# Side-chain replacements in a nanobody against a phosphopantetheine-binding protein

The target is a phosphopantetheine-binding protein from Streptomyces.

Target sequence: MVAHAPTVTSEMILRLIRSQIPDIFAERPLSEDADLWQAGMDSLSSVAVVVAVEEEYDVEFPDELLTREVFSSAAAISAAVRGLVD

Starting nanobody, numbered sequentially along the chain: QVQLVESGGGLVQAGGSLRLSCTASGRTSSIAIMAWFRQAPGKERDRVSAINWYDGVTWYHDSVKGRFTISRDNAKNTVYLQMNSLKPEDTAVYYCAASELILADTEEKYKYWGQGTQVTVSS

In silico complex, binder last:
């Protein structure tokens, strides 16, 4: 019996980030490992991303996950969301 | 560990000004937000102002907007609160606080606290 893979992917997270801060995608696509803070996400836009992710996946991030490290890339955010929904 | 040391409190007449300083030391690279809280006698401790350490974005409680200004000097690991047009209702112990979280709108989100400095505004 094979367990099904989780549905949350880095690509889904990248689309969500793009909807909130399209400016950081304007010149180049970002990989799932691209550093979002270096790409131009700031403290205001990071809150928009937190809210959008929480609404999309019906989760609430616990405090220990609301860090610069977790929100540094789509891959890190995706991993955090998978931990919350699974 | 992060240690926070406040200074600049005191007694001032209504309409006057004070500038508070808060210097952070220790493992300061973990700080994401610094804030000022205040607690008047018999009241809960409330956030007065905050600044995001890396991008400088600020927040102010409505009761202090236009009168208080938060600023930072990252080279000195120091945050300032310039308090102008002070009123008796600004009388409180003012606390510097720091959080490692990217979203910290309430006091339980702040891990590090200074000792507090008394501000007294007489009429």
């Amino acid at each position: 019996m094979v367990a099904h893979a989780p549905t949350v992917t880095s690509e889904m997270i990248l689309r969500l980030i793009r909807s909130q801060i399209p400016d950081i995608f304007a010149e180049r696509p970002l990989s799932e490992d691209a550093d979002l803070w270096q790409a131009g996400m700031d403290s205001l836009s990071s809150v928009a991303v937190v809210v959008a992710v929480e609404e999309e996946y019906d989760v609430e991030f616990p405090d220990e996950l609301l860090t610069r490290e977790v929100f540094s890339s789509a891959a890190a955010i995706s991993a955090a969301v998978r931990g919350l929904v699974d | 560990q992060v240690q926070l040391v406040e200074s600049g409190g005191g007694l001032v007449q209504a309409g006057g000004s004070l500038r508070l300083s808060c210097t952070a030391s220790g493992r300061t690279s973990s700080i994401a937000i610094m804030a000022w809280f205040r607690q008047a006698p018999g009241k809960e401790r409330d956030r007065v102002s905050a600044i995001n350490w890396y991008d400088g974005v600020t927040w102010y409680h409505d009761s202090v907007k236009g009168r208080f200004t938060i600023s930072r000097d990252n080279a000195k690991n120091t945050v300032y609160l310039q308090m102008n047009s002070l009123k008796p209702e600004d009388t409180a112990v003012y606390y510097c606080a720091a959080s490692e979280l990217i979203l910290a709108d309430t006091e339980e989100k702040y891990k590090y606290w200074g000792q507090g400095t008394q501000v007294t505004v007489s009429s």

All structures and binding outcomes described here are computed predictions, and none has been measured.

## V57T

The nanobody's Val57, in CDR2, rests against target Leu44. Replacing it with threonine is predicted to impair binding. Thr57 loses the leucine contact and only grazes target Ser43, although binder Asp55 now lies against target Asp42. A hydroxyl in place of a methyl group probably makes a poorer partner for leucine. The starting design remains the template, the best design so far, on which the next candidate is built.

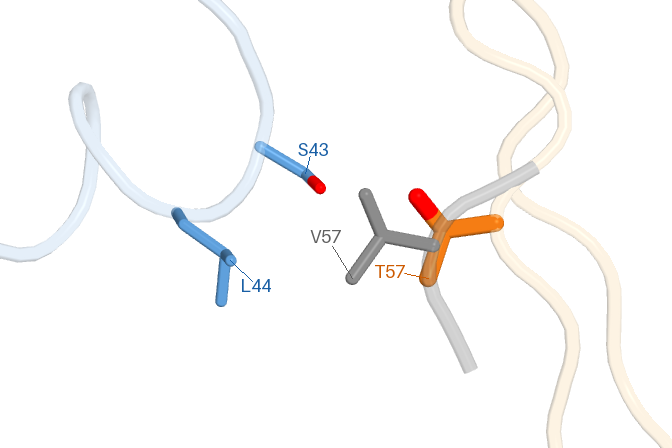
V57T near target Ser43 and Leu44, with the old side chain gray, the new one orange and target residues blue. Here and below, any dashes link polar atoms that lie close in one sampled model; the description keeps to bonds found in a majority of the models.

## D55G, L101S and I102F

Binder Asp55 hydrogen-bonds to the side chain and backbone of target Ser43, close to the like-charged Asp42. In CDR3, Leu101 touches target Asp63, while Ile102 nestles among target Trp37, Leu66, Thr67, Arg68 and Phe71, its backbone hydrogen-bonded to that of Leu66.

Replacing all three gives a large predicted loss. No reliable complex is modelled, and the damage cannot be assigned to any one replacement.

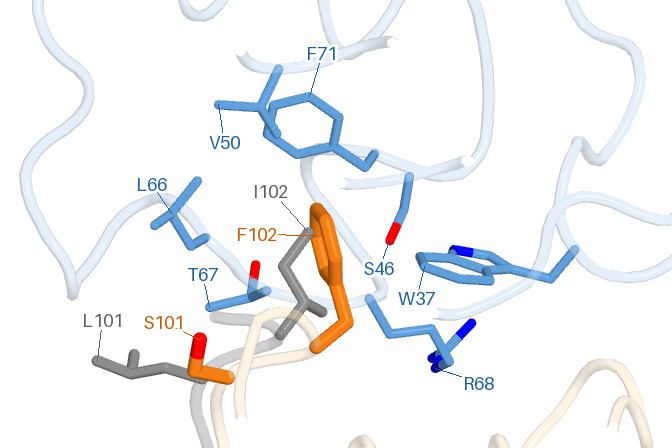
I102F and L101S, with target residues including Trp37, Leu66 and Phe71.

## I102S

Here only Ile102 changes, putting serine at the position that meets target Trp37, Phe71 and their neighbours. This is predicted to be very harmful, and the nanobody has no dependable placement. A small polar side chain probably cannot fill the largely nonpolar site that isoleucine occupies.

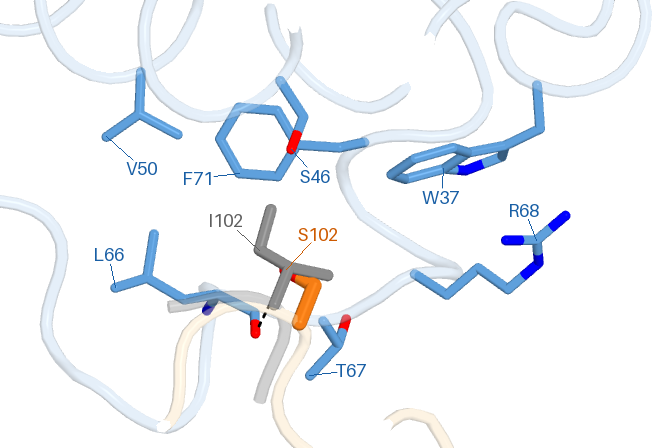
I102S among target residues including Trp37, Leu66 and Phe71.

## V57I

Val57, the binder's contact with target Leu44, becomes isoleucine. The replacement is predicted to improve binding, and this candidate becomes the template. Ile57 keeps the leucine contact and also reaches target Asp42. Taken with the threonine result, this suggests that the position rewards nonpolar surface and has room for an extra carbon.

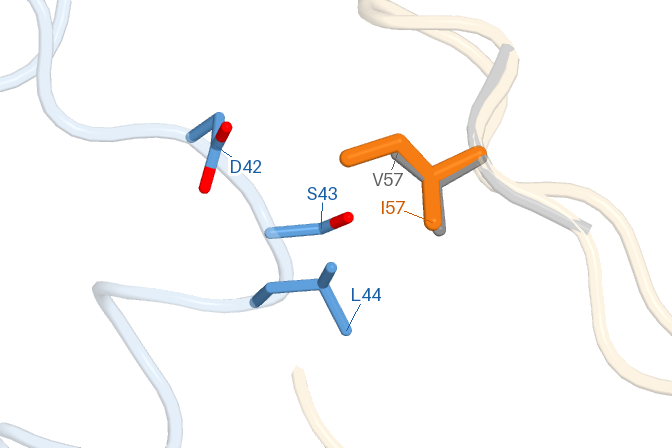
V57I beside target Asp42, Ser43 and Leu44.

## E100Y

Glu100 in CDR3 makes only glancing contact with target Leu66. Tyrosine in its place brings a predicted loss. Tyr100 does settle against target Thr67, so the contacts do not explain the result: an added contact need not be an improvement.

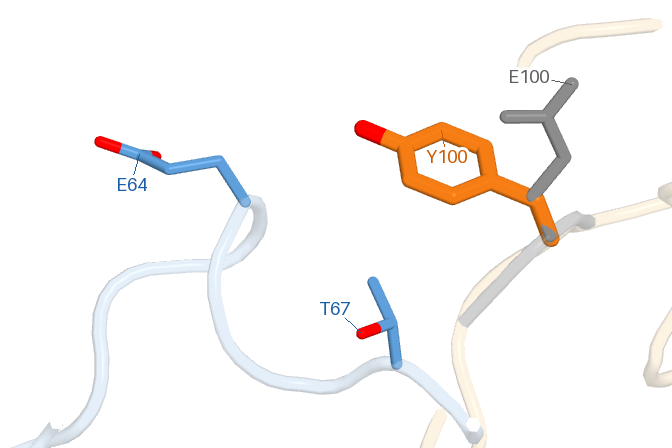
E100Y near target Glu64 and Thr67.

## D55Y

Tyrosine replaces binder Asp55, which hydrogen-bonds to target Ser43 but sits near the negative charge of target Asp42. Binding is predicted to be severely impaired, and no convincing bound arrangement emerges. Any relief of charge repulsion seems to be outweighed by losing a compact hydrogen-bond acceptor, and the ring may also be hard to accommodate.

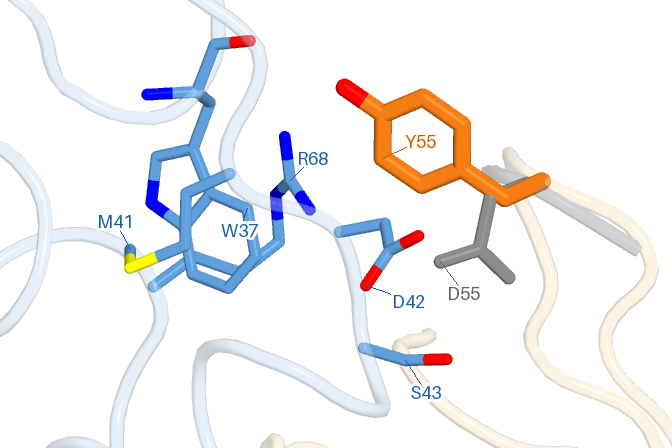
D55Y laid onto the earlier design's pose, with target residues including Asp42 and Ser43.

## Y54Q, L101K and K109Y

In the template, Tyr54 leans on target Arg68, Leu101 touches target Asp63 and Leu66, and Lys109 forms a salt bridge with that same aspartate. Together, these replacements are predicted to be strongly harmful. The modelled complex is too uncertain to show new contacts. Removing the salt bridge may contribute, but its effect is not isolated.

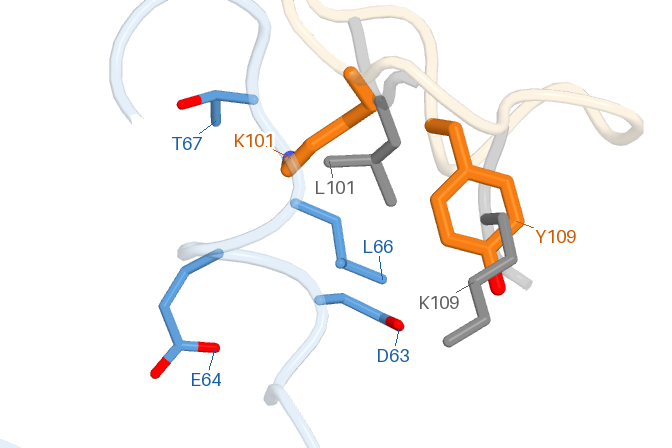
L101K and K109Y near target Asp63, Glu64, Leu66 and Thr67.

## W53I

Trp53 lies in CDR2 but has no consistent contact with the target. Isoleucine here is predicted to be harmless, though no better, so the template keeps tryptophan. Ile53 also finds no regular partner, which probably explains why such a change in shape matters so little.

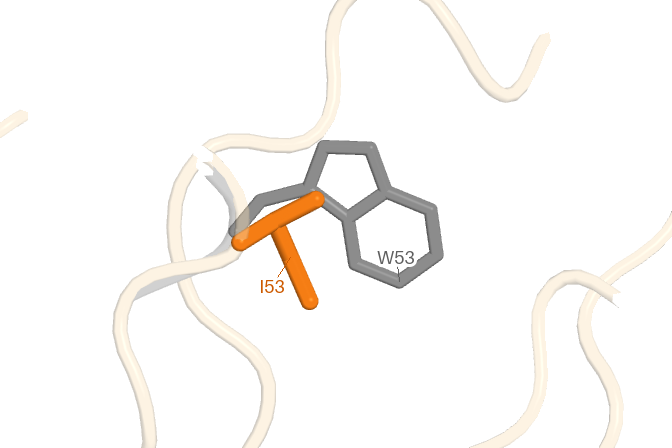
W53I, with no target residue close enough to be drawn.

## L101N

Binder Leu101, lying against target Asp63 and Leu66, becomes asparagine, which is similar in size but polar. The result is a predicted gain, and L101N joins V57I in the template.

Asn101 still touches Leu66 and adds a hydrogen bond to Asp63. Nearby, binder Leu103 gains contacts with target Val47, Val50 and Leu66. An amide probably suits the neighbouring carboxylate better than a hydrocarbon does, and it may help the loop sit more closely.

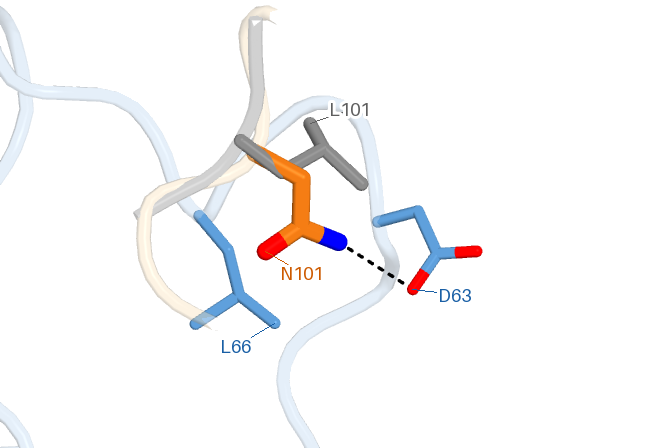
L101N beside target Asp63 and Leu66.

## N101I, L103V and K109V

This candidate alters the binder's polar links to target Asp63, made by Asn101 and Lys109, along with Leu103, which covers target Val47, Val50 and Leu66. A large predicted loss follows.

Ile101 touches Leu66 but lacks the hydrogen bond, Val103 merely brushes Val47, and Val109 scarcely reaches Asp63. The lost polar bonds and the reduced nonpolar contact could both contribute.

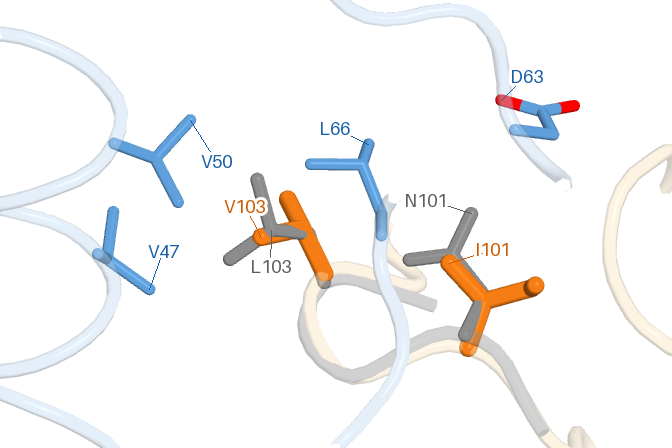
L103V and N101I with target Val47, Val50, Asp63 and Leu66.

## A32D, L103I and K109R

Ala32 in CDR1 lightly touches target Arg68. Binder Leu103 meets target Val47, Val50 and Leu66, and Lys109 pairs with target Asp63. The combination is predicted to be helpful, and all three replacements enter the template.

Asp32 still only skims Arg68, Ile103 keeps the valine contacts, and Arg109 preserves the salt bridge. Binder Asn101 trades its hydrogen bond to the Asp63 side chain for bonds to the backbone of Asp63 and Leu66, while the side chains at binder positions 102 and 103 no longer rest on Leu66. A better-seated CDR3 is a plausible explanation, but no single replacement can take the credit.

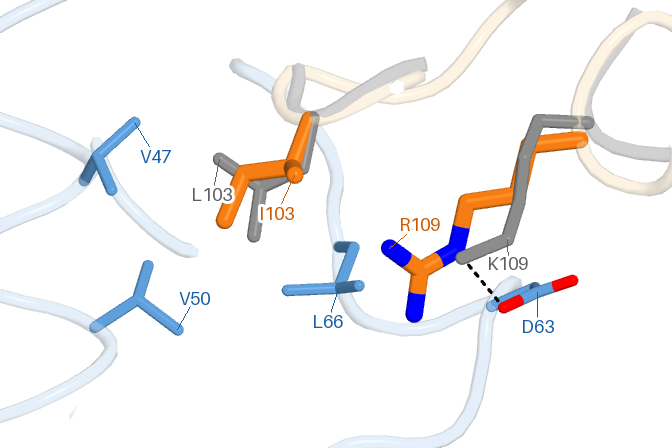
L103I and K109R with target Val47, Val50, Asp63 and Leu66.

## E107A

Glu107 in CDR3, which has no persistent partner on the target, is shortened to alanine. Predicted binding is essentially unchanged, and the replacement is not carried forward. Ala107 likewise makes no regular contact, so the position seems peripheral, although binder Asn101 gains some contact with target Asp63.

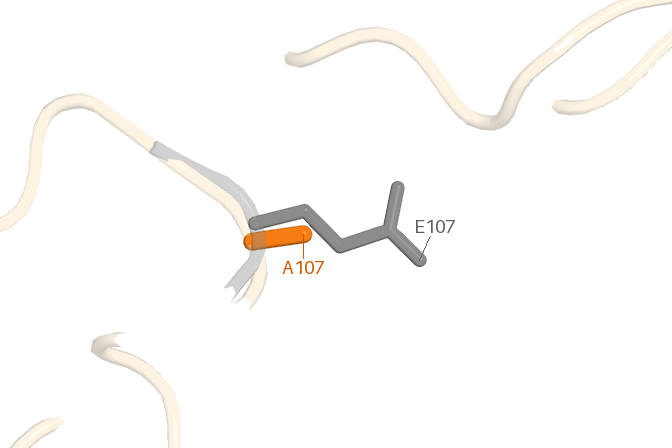
E107A, with no target residue near enough to appear.

## D32N, I102V and R109Y

Binder Asp32 lies at the fringe of target Arg68, Ile102 reaches the site formed by target Trp37, Thr67, Arg68 and Phe71, and Arg109 pairs with target Asp63. Changing all three is predicted to impair binding greatly.

Asn32 stays marginal. Val102 keeps its backbone hydrogen bond and rests on target Leu66 but falls short of Phe71. Tyr109 touches Asp63 without a salt bridge, and binder Asn101 loses its bonds to the target backbone. The shorter reach at 102 and the missing charge at 109 are both plausible causes.

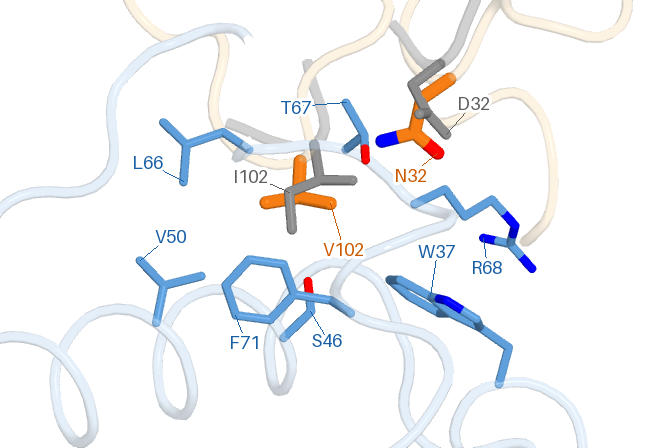
I102V and D32N, with target residues including Trp37, Arg68 and Phe71.

## M34V

Met34 in CDR1 has no sustained contact with the target. Valine is predicted to be neutral here, and the template stays as it is. Val34 is equally uninvolved, consistent with a position outside the interface.

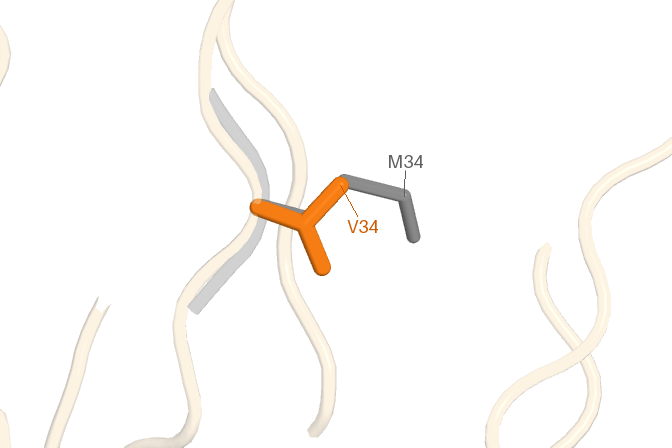
M34V, with no target residue within drawing distance.

## Y54D, D55E and I102L

The binder's Tyr54 contacts target Arg68, Asp55 bonds to target Ser43, and Ile102 sits against target Trp37 and Phe71. This candidate suffers a large predicted loss and yields no trustworthy complex. D55E preserves charge and I102L preserves hydrophobicity, but both alter shape. Either could matter, as could the removal of the Tyr54 ring.

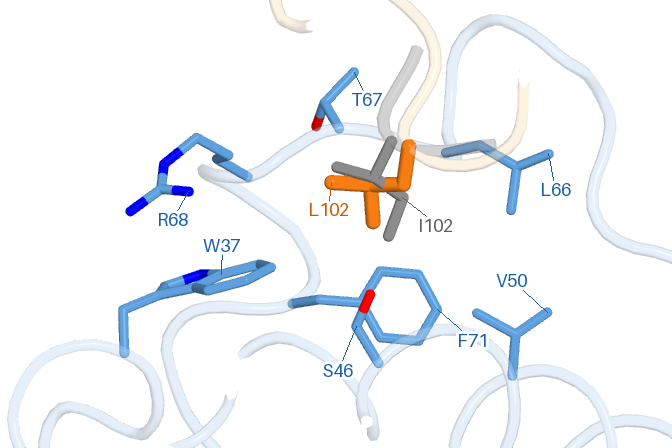
I102L among target residues including Trp37, Leu66 and Phe71.

## Y54S, D55S and N101Y

Serines replace binder Tyr54 and Asp55, the partners of target Arg68 and Ser43, and tyrosine replaces Asn101, which bonds to the target backbone at Asp63 and Leu66. The set is predicted to be highly harmful. The nanobody cannot be positioned with any certainty, perhaps because contacts in CDR2 and CDR3 are disturbed at once.

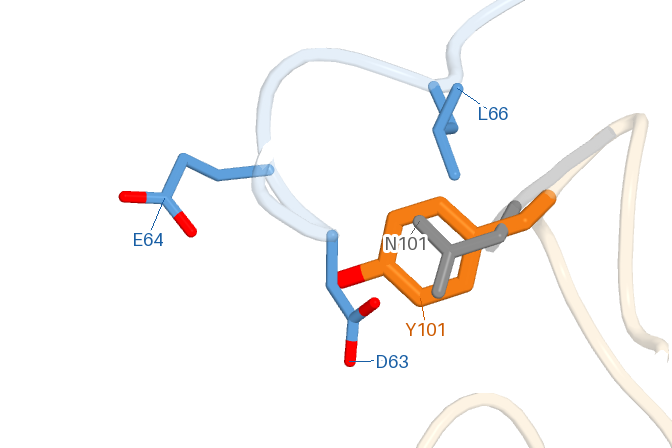
N101Y near target Asp63, Glu64 and Leu66.

## D55T

Binder Asp55, hydrogen-bonded to target Ser43 beside Asp42, changes to threonine on its own. The predicted loss is large, with no well-defined complex. Since small, polar threonine fares badly just as tyrosine does, bulk alone is an unlikely explanation. Ser43 probably needs the particular hydrogen-bonding geometry of the carboxylate.

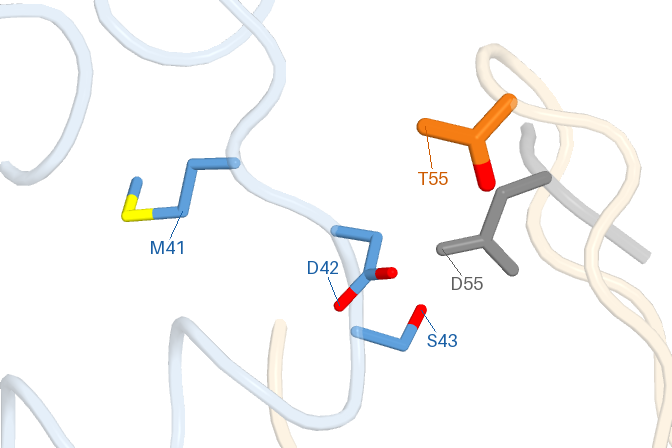
D55T beside target Met41, Asp42 and Ser43.

## D32F, N52P and D55N

In the template, Asp32 grazes target Arg68, Asn52 rests against target Ser43, and Asp55 hydrogen-bonds to that serine. Replacing the three is predicted to impair binding sharply.

Phe32 gains contacts with target Trp37, Ser43 and Arg68, but Pro52 and Asn55 hardly meet Ser43, and binder Ile57 leaves target Asp42. In CDR3, Asn101 exchanges its bonds to the target backbone for a bond to the Asp63 side chain, while Ile102 and Ile103 contact target Leu66. The added contacts apparently cannot offset the disrupted hydrogen bonding, although the individual effects remain unresolved.

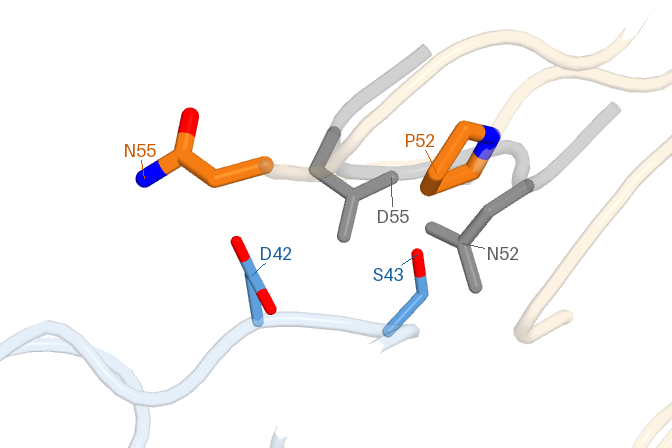
D55N and N52P near target Asp42 and Ser43.

## The final design and what the target favors

The best design overall carries A32D, V57I, L101N, L103I and K109R, which together give a large predicted gain over the start and a confidently modelled interface.

Final sequence: QVQLVESGGGLVQAGGSLRLSCTASGRTSSIDIMAWFRQAPGKERDRVSAINWYDGITWYHDSVKGRFTISRDNAKNTVYLQMNSLKPEDTAVYYCAASENIIADTEERYKYWGQGTQVTVSS

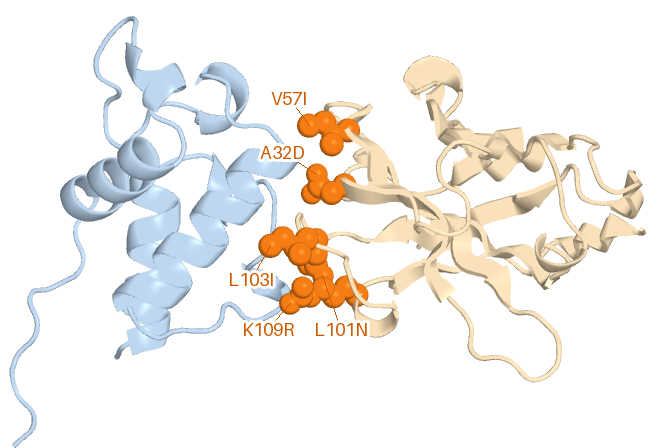
The whole final complex, with the target pale blue, the binder pale orange and side chains that differ from the start as orange spheres.

In CDR3, the predictions favor isoleucine at 102, reaching target Trp37 and Phe71 while its backbone bonds to Leu66. Beside it, asparagine at 101 offers hydrogen bonds that the leucine side chain cannot. The best design also has an aliphatic side chain at 103 large enough to cover target Val47 and Val50, and a positive charge at 109 opposite target Asp63, though the evidence for these two comes only from combined replacements.

In CDR2, the predictions favor aspartate at 55 for bonding to target Ser43, despite the nearby Asp42, and nonpolar isoleucine at 57 against target Leu44. Binder Asn52 and Tyr54 add contacts with target Ser43 and Arg68, but neither is tested alone.

The predictions argue against serine at 102, threonine at 57, tyrosine at 100, replacement of Asp55, and combinations that remove the charge at 109. Binder positions 34, 53 and 107 tolerate the replacements tried, with no predicted gain.